# A nanobody against a dinitrogenase iron-molybdenum cofactor protein

Starting nanobody: QVQLVESGGGLVQAGGSLRLSCAASGFTIEDSFMHWYRQAPGKEREWVAAIYGRRGFTHYADSVKGRFTISRDNAKNTVYLQMNSLKPEDTAVYYCNVFLLRDSGGYRFYWGQGTQVTVSA

Target, a dinitrogenase iron-molybdenum cofactor protein from Clostridiaceae, or possibly one domain of it: MRIAVAVTGDIISDHFGHCENYQVFELENGEIIKEENHKNPGHAPGITPPIFVAGLNVEAAIGGTVGQGAVDVMKEAGVDVILGVSGDPRTAAKDYAAGKLSTDADAIKKCGNC

Here is the predicted structure of the unmutated complex.
């Protein structure tokens, strides 16, 4: 199981698309067995943050907030997008793998009003 | 050593079809972000299509959506661009490009030499 987390300053980023790095945690039996760090490429020809994350071969992507277009790109790629999350990236990855983490419904409503 | 070699360009009537190929070497296309770009005379190079991820997800520029199809054969390490319903506006040099993920978390862009596509009215 591979899980991407948007990270700024060693914590989950408030801004999924403008984070410093995407950390990828590989888990087996609820434990992290591998960590990867991927510098956010920003926007470049043919690459946007959601496309980049979808290309990291992850089952889920975790962050604070992101625009609906980015959610749609990642969901089309089969990535489970989990928003409204803060705190420690490793804890969030473990919580997702344990089935304890889901998107904050209030965060979705707030993005819908933007 | 990363190399990208495009082929399949040529002259075709408006409404016709062409299939471009990009043979890649020095890396595995399945682990990479593969692109087609094009550049018409006197214009800036523009992005056309991408294929990426092990599941082979694709995205297209609005100007080609529904007419062009990017695909790949991972066993042959080759990317394709099927171009249908061609228009004179599609006349350009078409480039294969890779955005290559490194183990260190960085990235690099590599370009092919290009193949000419000419669409006559």
């Amino acid at each position: 199981m591979r899980i991407a987390v948007a990270v700024t300053g060693d914590i989950i980023s408030d801004h999924f698309g403008h984070c410093e790095n995407y950390q990828v945690f590989e888990l087996e039996n609820g434990e992290i067995i591998k960590e990867e760090n991927h510098k956010n490429p920003g926007h470049a020809p043919g690459i946007t943050p959601p496309i980049f994350v979808a290309g990291l071969n992850v089952e889920a992507a975790i962050g604070g907030t992101v625009g609906q277009g980015a959610v749609d790109v990642m969901k089309e790629a089969g990535v489970d997008v989990i928003l409204g999350v803060s705190g420690d990236p490793r804890t969030a990855a473990k919580d997702y793998a344990a089935g304890k983490l889901s998107t904050d419904a209030d965060a979705i409503k707030k993005c819908g009003n933007c | 050593q990363v190399q990208l070699v495009e082929s399949g360009g040529g002259l075709v009537q408006a409404g016709g079809s062409l299939r471009l190929s990009c043979a890649a070497s020095g890396f595995t296309i399945e682990d990479s972000f593969m692109h087609w770009y094009r550049q018409a005379p006197g214009k800036e190079r523009e992005w056309v299509a991408a294929i990426y991820g092990r599941r082979g997800f694709t995205h297209y520029a609005d100007s080609v959506k529904g007419r062009f199809t990017i695909s790949r054969d991972n066993a042959k390490n080759t990317v394709y661009l099927q171009m249908n319903s061609l228009k004179p506006e599609d006349t350009a040099v078409y480039y294969c490009n890779v955005f290559l993920l490194r183990d260190s978390g960085g990235y690099r862009f590599y370009w092919g030499q290009g193949t000419q596509v000419t669409v006559s009215a």

Every structure and outcome here is computed rather than measured. Numbering runs sequentially along each chain, not by an antibody scheme.

The starting nanobody sits against a target helix bearing Ile51, Phe52, Ala54 and Gly55, and the loop preceding it. Its Phe33 (CDR1), Tyr52 (CDR2) and Phe99 (CDR3) cover this largely nonpolar patch. Binder His35 and framework Tyr37 hydrogen-bond to the loop's backbone, while Arg54 and Arg55 of CDR2 bond to target Asn57 and Ala77. Each round modifies the running best, initially this design, and is judged against it.

## Round 1

With Y52R, the modelled interface deteriorates sharply. Binder Tyr52 lies against target Ile51, Ala54 and Gly55, whereas the arginine variant has no reliable pose. A long, charged side chain probably finds little to pair with on this nonpolar surface.

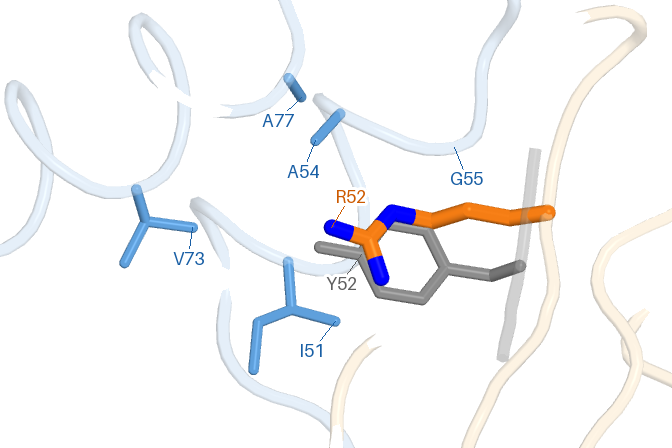
Y52R beside target Ile51, Ala54 and Gly55, with the old side chain gray, the new one orange and target residues blue. Throughout, dashed lines are the polar contacts of just the one model drawn; only those that persist from model to model count as bonds in the text.

## Round 2

Y52F, R54K, G106P and F109H together come out behind in the prediction. The substitutions alter two CDR2 residues that contact target Ile51 and Asn57, and two CDR3 residues with little or no contact. No dependable pose emerges, and the cause cannot be singled out.

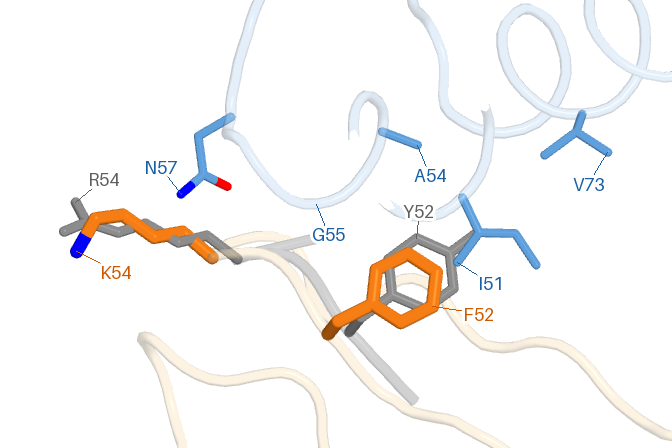
Y52F and R54K near target Ile51, Ala54, Gly55 and Asn57.

## Round 3

S104D and R108E are expected to help, and this variant becomes the running best. Neither CDR3 position holds a steady target contact before or after, and binder His35 loses its hydrogen bond to target Gly46. The loop becomes more negative, but the contacts do not explain the gain.

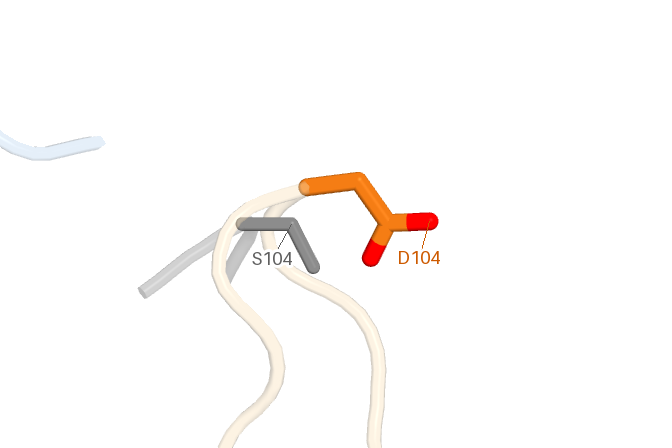
S104D, with no target residue close enough to draw.

## Round 4

The combination of G53I, F99W, L101F and G105E is predicted to bind far more weakly. In the running best, binder Phe99 and Leu101 both rest on target Phe52, and Gly105 makes a backbone hydrogen bond with target Lys39. All four replacements add bulk, so crowding may be why the variant cannot be placed with confidence.

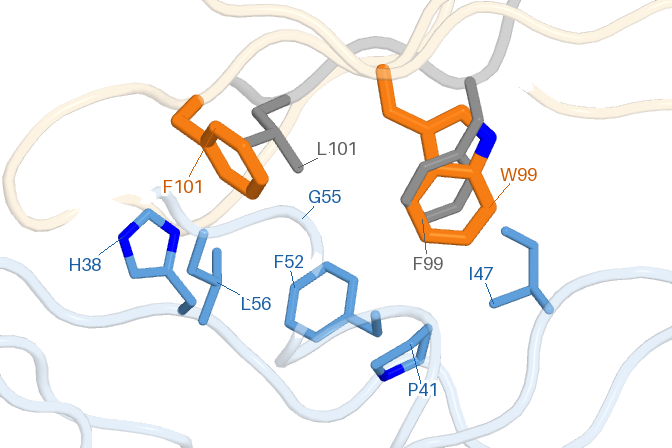
F99W and L101F near target His38, Pro41, Ile47 and Phe52.

## Round 5

Y52N is expected to hurt. Asparagine only grazes target Ile51 and Gly55, where tyrosine packed against them. New polar contacts elsewhere, including a salt bridge from binder Asp104 to target Lys39, apparently fail to offset the lost packing here and at binder His35, Leu101 and Tyr107.

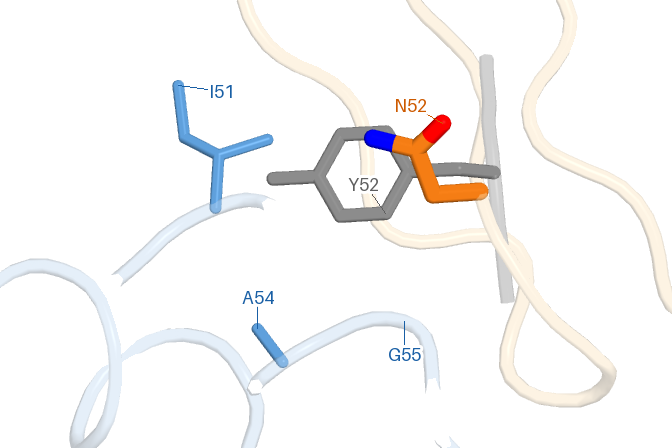
Y52N beside target Ile51, Ala54 and Gly55.

## Round 6

The modelled interface deteriorates with G53P and R54F. Phenylalanine still touches target Asn57, but the backbone hydrogen bond is gone. Binder Arg55 gains a bond to target Val58, while Trp47, Tyr52 and His59 lose packing. Proline restricts the backbone and may reshape CDR2, though its effect is not isolated.

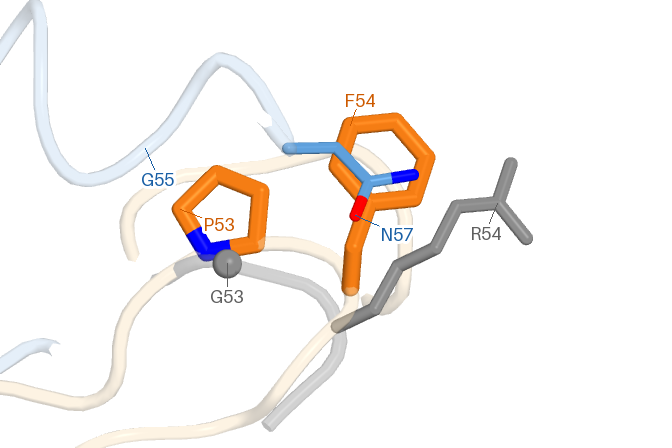
R54F and G53P near target Gly55 and Asn57.

## Round 7

F33M, Y52I, H59Y and F99L leave the prediction essentially level, and the running best stands. Binder Met33 keeps target Phe52 and Gly55 but loses Ile47 and Ile51. Ile52 and Tyr59 both reach target Ile51, and Leu99 retains Ile47 and Phe52. The patch seems to accept other hydrophobic side chains, although gains and losses could be cancelling.

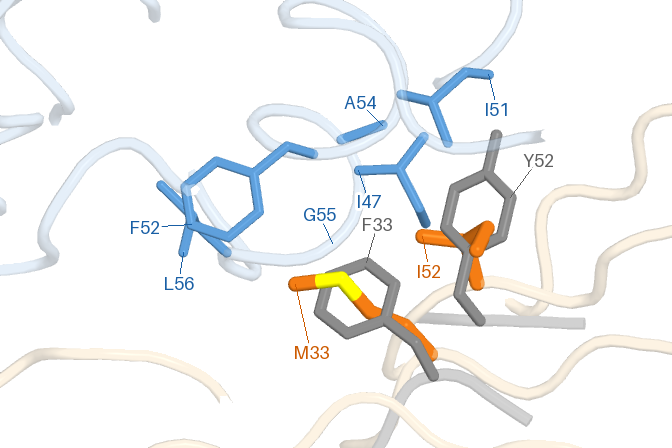
F33M and Y52I near target Ile47, Ile51, Phe52, Ala54 and Gly55.

## Round 8

Y52L, R55G, F57W and G106L come out far behind in the prediction, with no trustworthy pose. The substitutions remove the arginine that bonds to target Ala77, enlarge the ring resting on that same residue, and alter positions near target Ile51 and Lys39. Any of them could be responsible.

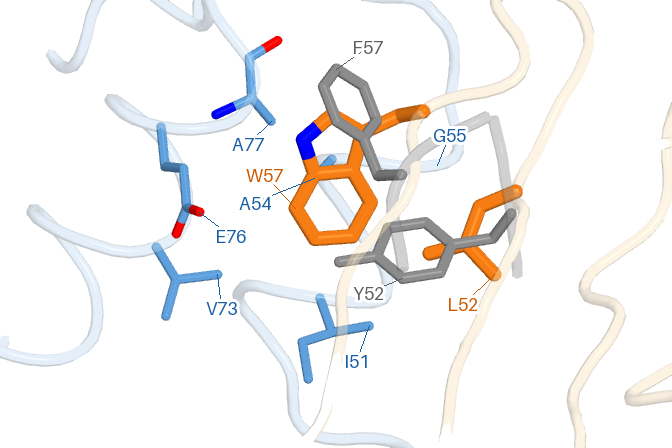
F57W and Y52L near target Ile51, Ala54, Val73, Glu76 and Ala77.

## Round 9

Pairing Y52S with F57L is expected to hurt badly. The binder gives up the rings that covered target Ile51, Ala54, Gly55 and Ala77, and its placement becomes uncertain. Serine may offer too little nonpolar surface, but the leucine could also contribute.

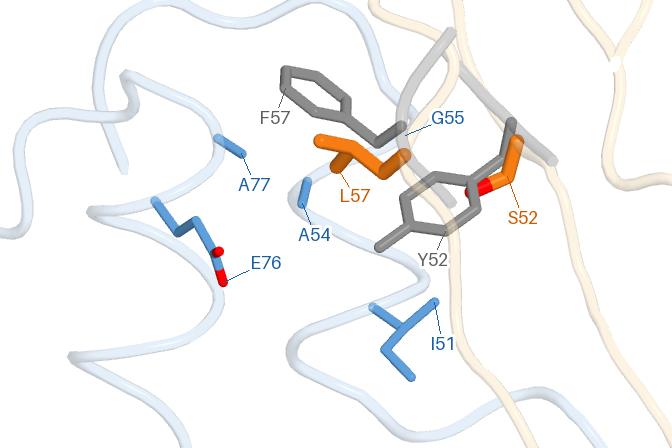
F57L and Y52S near target Ile51, Ala54, Gly55 and Ala77.

## Round 10

L101F alone is predicted to bind much more weakly. Binder Leu101 packs against target Phe52, and the phenylalanine variant yields no settled pose. Since both side chains are hydrophobic, shape is the likely problem: a rigid ring may not fit where leucine does. This could also account for round 4.

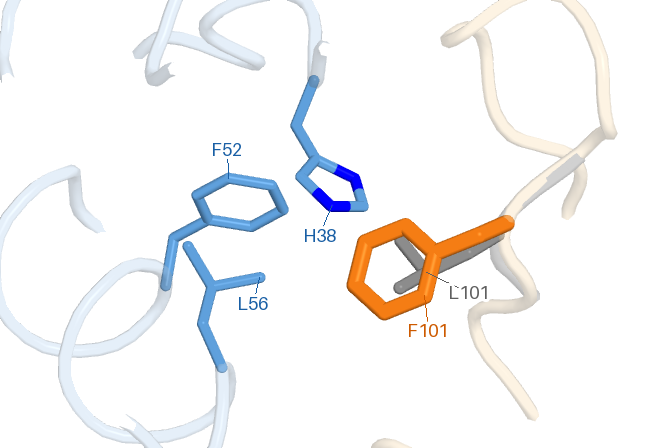
L101F beside target His38, Phe52 and Leu56.

## Round 11

Under F33W, R54K, F99S and G105M, the modelled interface deteriorates severely. Of the two binder rings on target Ile47 and Phe52, one grows and the other gives way to a small polar group. The residues bonding to target Asn57 and Lys39 change too, and without a credible pose these effects cannot be separated.

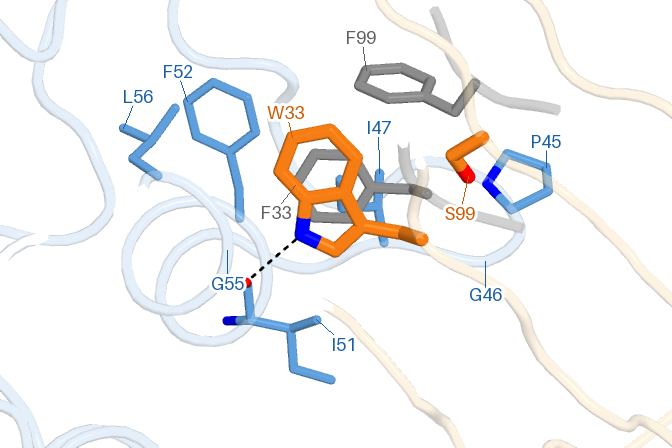
F33W and F99S near target Ile47, Ile51, Phe52 and Gly55.

## Round 12

Y52V comes out far ahead in the prediction and is carried forward. Valine keeps tyrosine's contacts with target Ile51, Ala54 and Gly55. Binder Phe57 now reaches Ala54 too, while His35 loses its packing on Gly46. A compact, branched hydrophobe plausibly lets CDR2 settle closer to the helix while preserving the nonpolar contact that asparagine gave up.

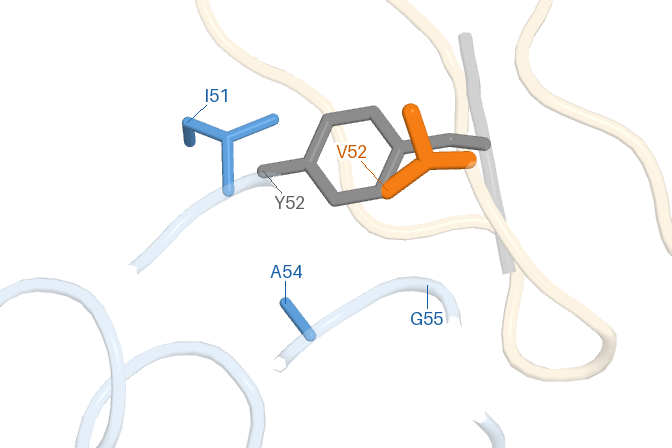
Y52V beside target Ile51, Ala54 and Gly55.

## Round 13

D31L, F33Q, V52N and R54K are expected to hurt greatly, and no convincing pose is found. Binder positions 31 and 54 border target Asn57, while 33 and 52 cover the hydrophobic helix face. Placing polar amides on that face is a likely cost, consistent with round 5.

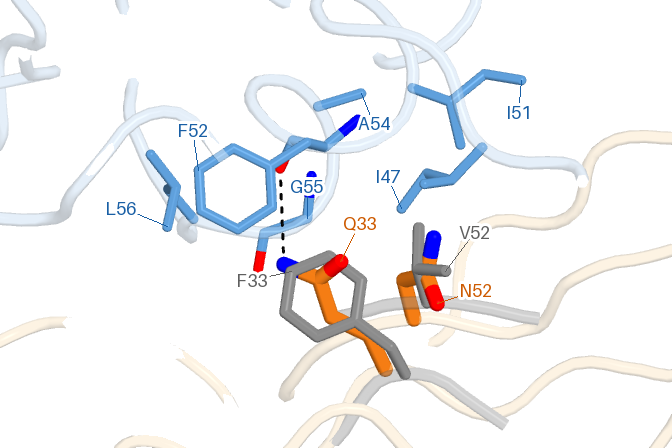
F33Q and V52N near target Ile47, Ile51, Phe52, Ala54 and Gly55.

## Round 14

A variant carrying G53K, F57L, L101P and Y107K is predicted to bind far more weakly. In the running best, binder Phe57 spans target Ile51, Ala54, Val73, Glu76 and Ala77, while Leu101 and Tyr107 meet target Phe52. Disturbing both areas, and adding two charges, may explain the lack of a reliable pose.

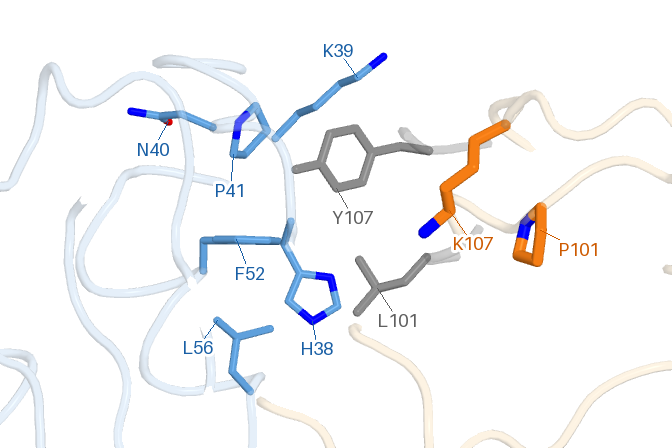
Y107K and L101P near target Lys39, Pro41 and Phe52, with the variant laid onto the earlier design's pose.

## Round 15

D104Q with G105M comes out behind in the prediction. Binder Asp104 only brushed target Lys39, but Gly105 bonded to it backbone to backbone, and neither replacement keeps a steady contact. Glycine may permit the turn that this bond needs, although the lost negative charge could also matter.

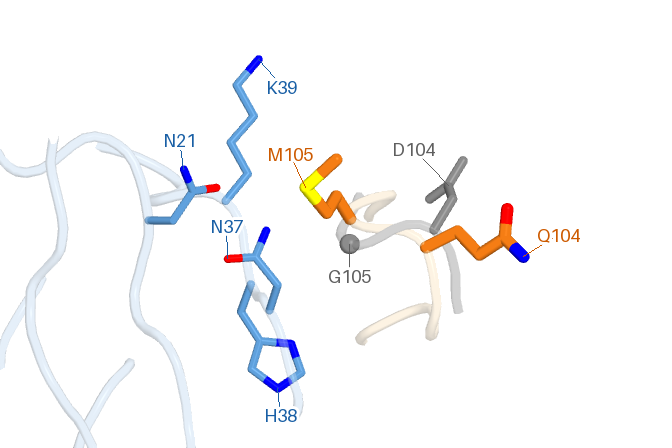
G105M and D104Q near target Asn37, His38 and Lys39.

## Round 16

The modelled interface deteriorates after H35G, V52I, R55Y and Y107Q. Binder Gly35 loses target Ile47, Ile52 misses Ala54, and Tyr55 lacks arginine's bonds to the backbone of Val58 and Gly78. Gln107 still bonds to target Lys39 but sheds tyrosine's packing. New contacts from binder Tyr37 and Phe109 to the target loop apparently cannot compensate.

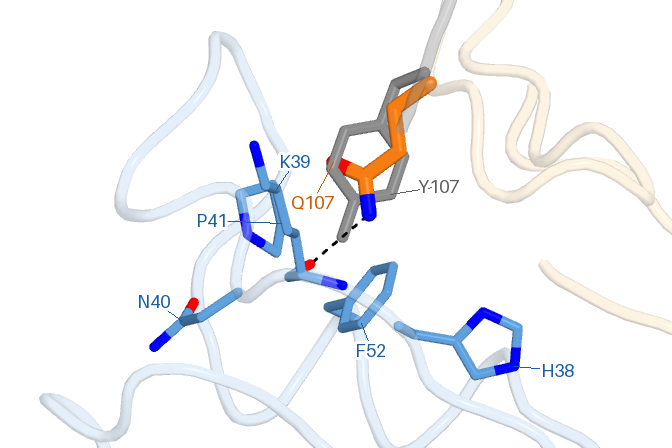
Y107Q near target Lys39, Pro41 and Phe52.

## Round 17

With F33Y, F99M, Y107F and F109H, the modelled interface improves, and all four are kept. Binder Tyr33 retains phenylalanine's packing and adds a hydrogen bond to the backbone of target Phe52. Met99 trades target Pro41 for Ile47 while holding Phe52. Phe107 keeps only Pro41, losing the bond to Lys39, and His109 has no steady contact. The new bond is a plausible contributor, but no substitution is tested alone.

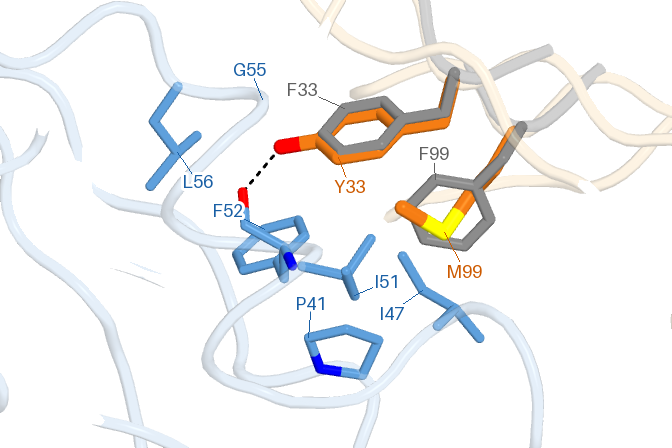
F33Y and F99M near target Pro41, Ile47, Phe52 and Gly55.

## What the target asks of a binder

The best design overall: QVQLVESGGGLVQAGGSLRLSCAASGFTIEDSYMHWYRQAPGKEREWVAAIVGRRGFTHYADSVKGRFTISRDNAKNTVYLQMNSLKPEDTAVYYCNVMLLRDDGGFEHYWGQGTQVTVSA

It carries F33Y, Y52V, F99M, S104D, Y107F, R108E and F109H. Its interface is modelled with confidence, and it is predicted to bind far more tightly than the start.

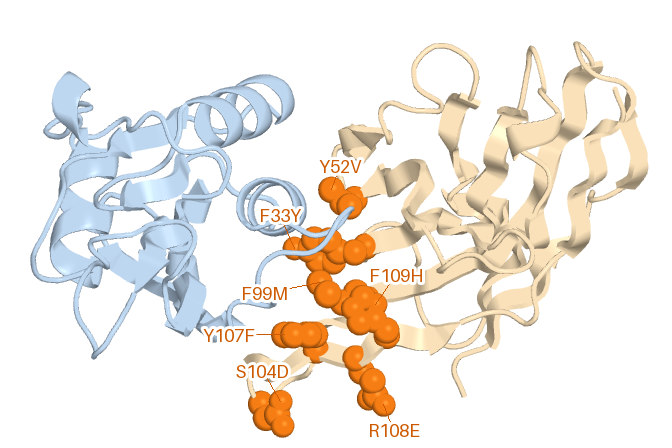
The final complex, with the target pale blue, the binder pale orange and side chains that differ from the start as orange spheres.

The predictions favor closely fitted nonpolar cover over target Ile47, Ile51, Phe52, Ala54 and Gly55. The clearest preferences are valine at binder position 52 and leucine over phenylalanine at 101. With less direct evidence, they favor tyrosine at 33, a hydrophobe such as methionine at 99, and phenylalanine at 57 to bridge target Ile51 and Ala77. Binder Trp47, His59 and Phe107 complete the packing.

At the rim, the favored design bonds to the target's backbone, with Arg55 reaching Ala77 and Gly78 and flexible Gly105 pairing with Lys39, while Arg54 holds Asn57. The acidic pair at binder positions 104 and 108 is also favored, for unclear reasons.

The predictions argue against charged or small polar side chains at binder position 52, a ring at 101, and trading hydrophobic packing for extra polar contacts at the edge.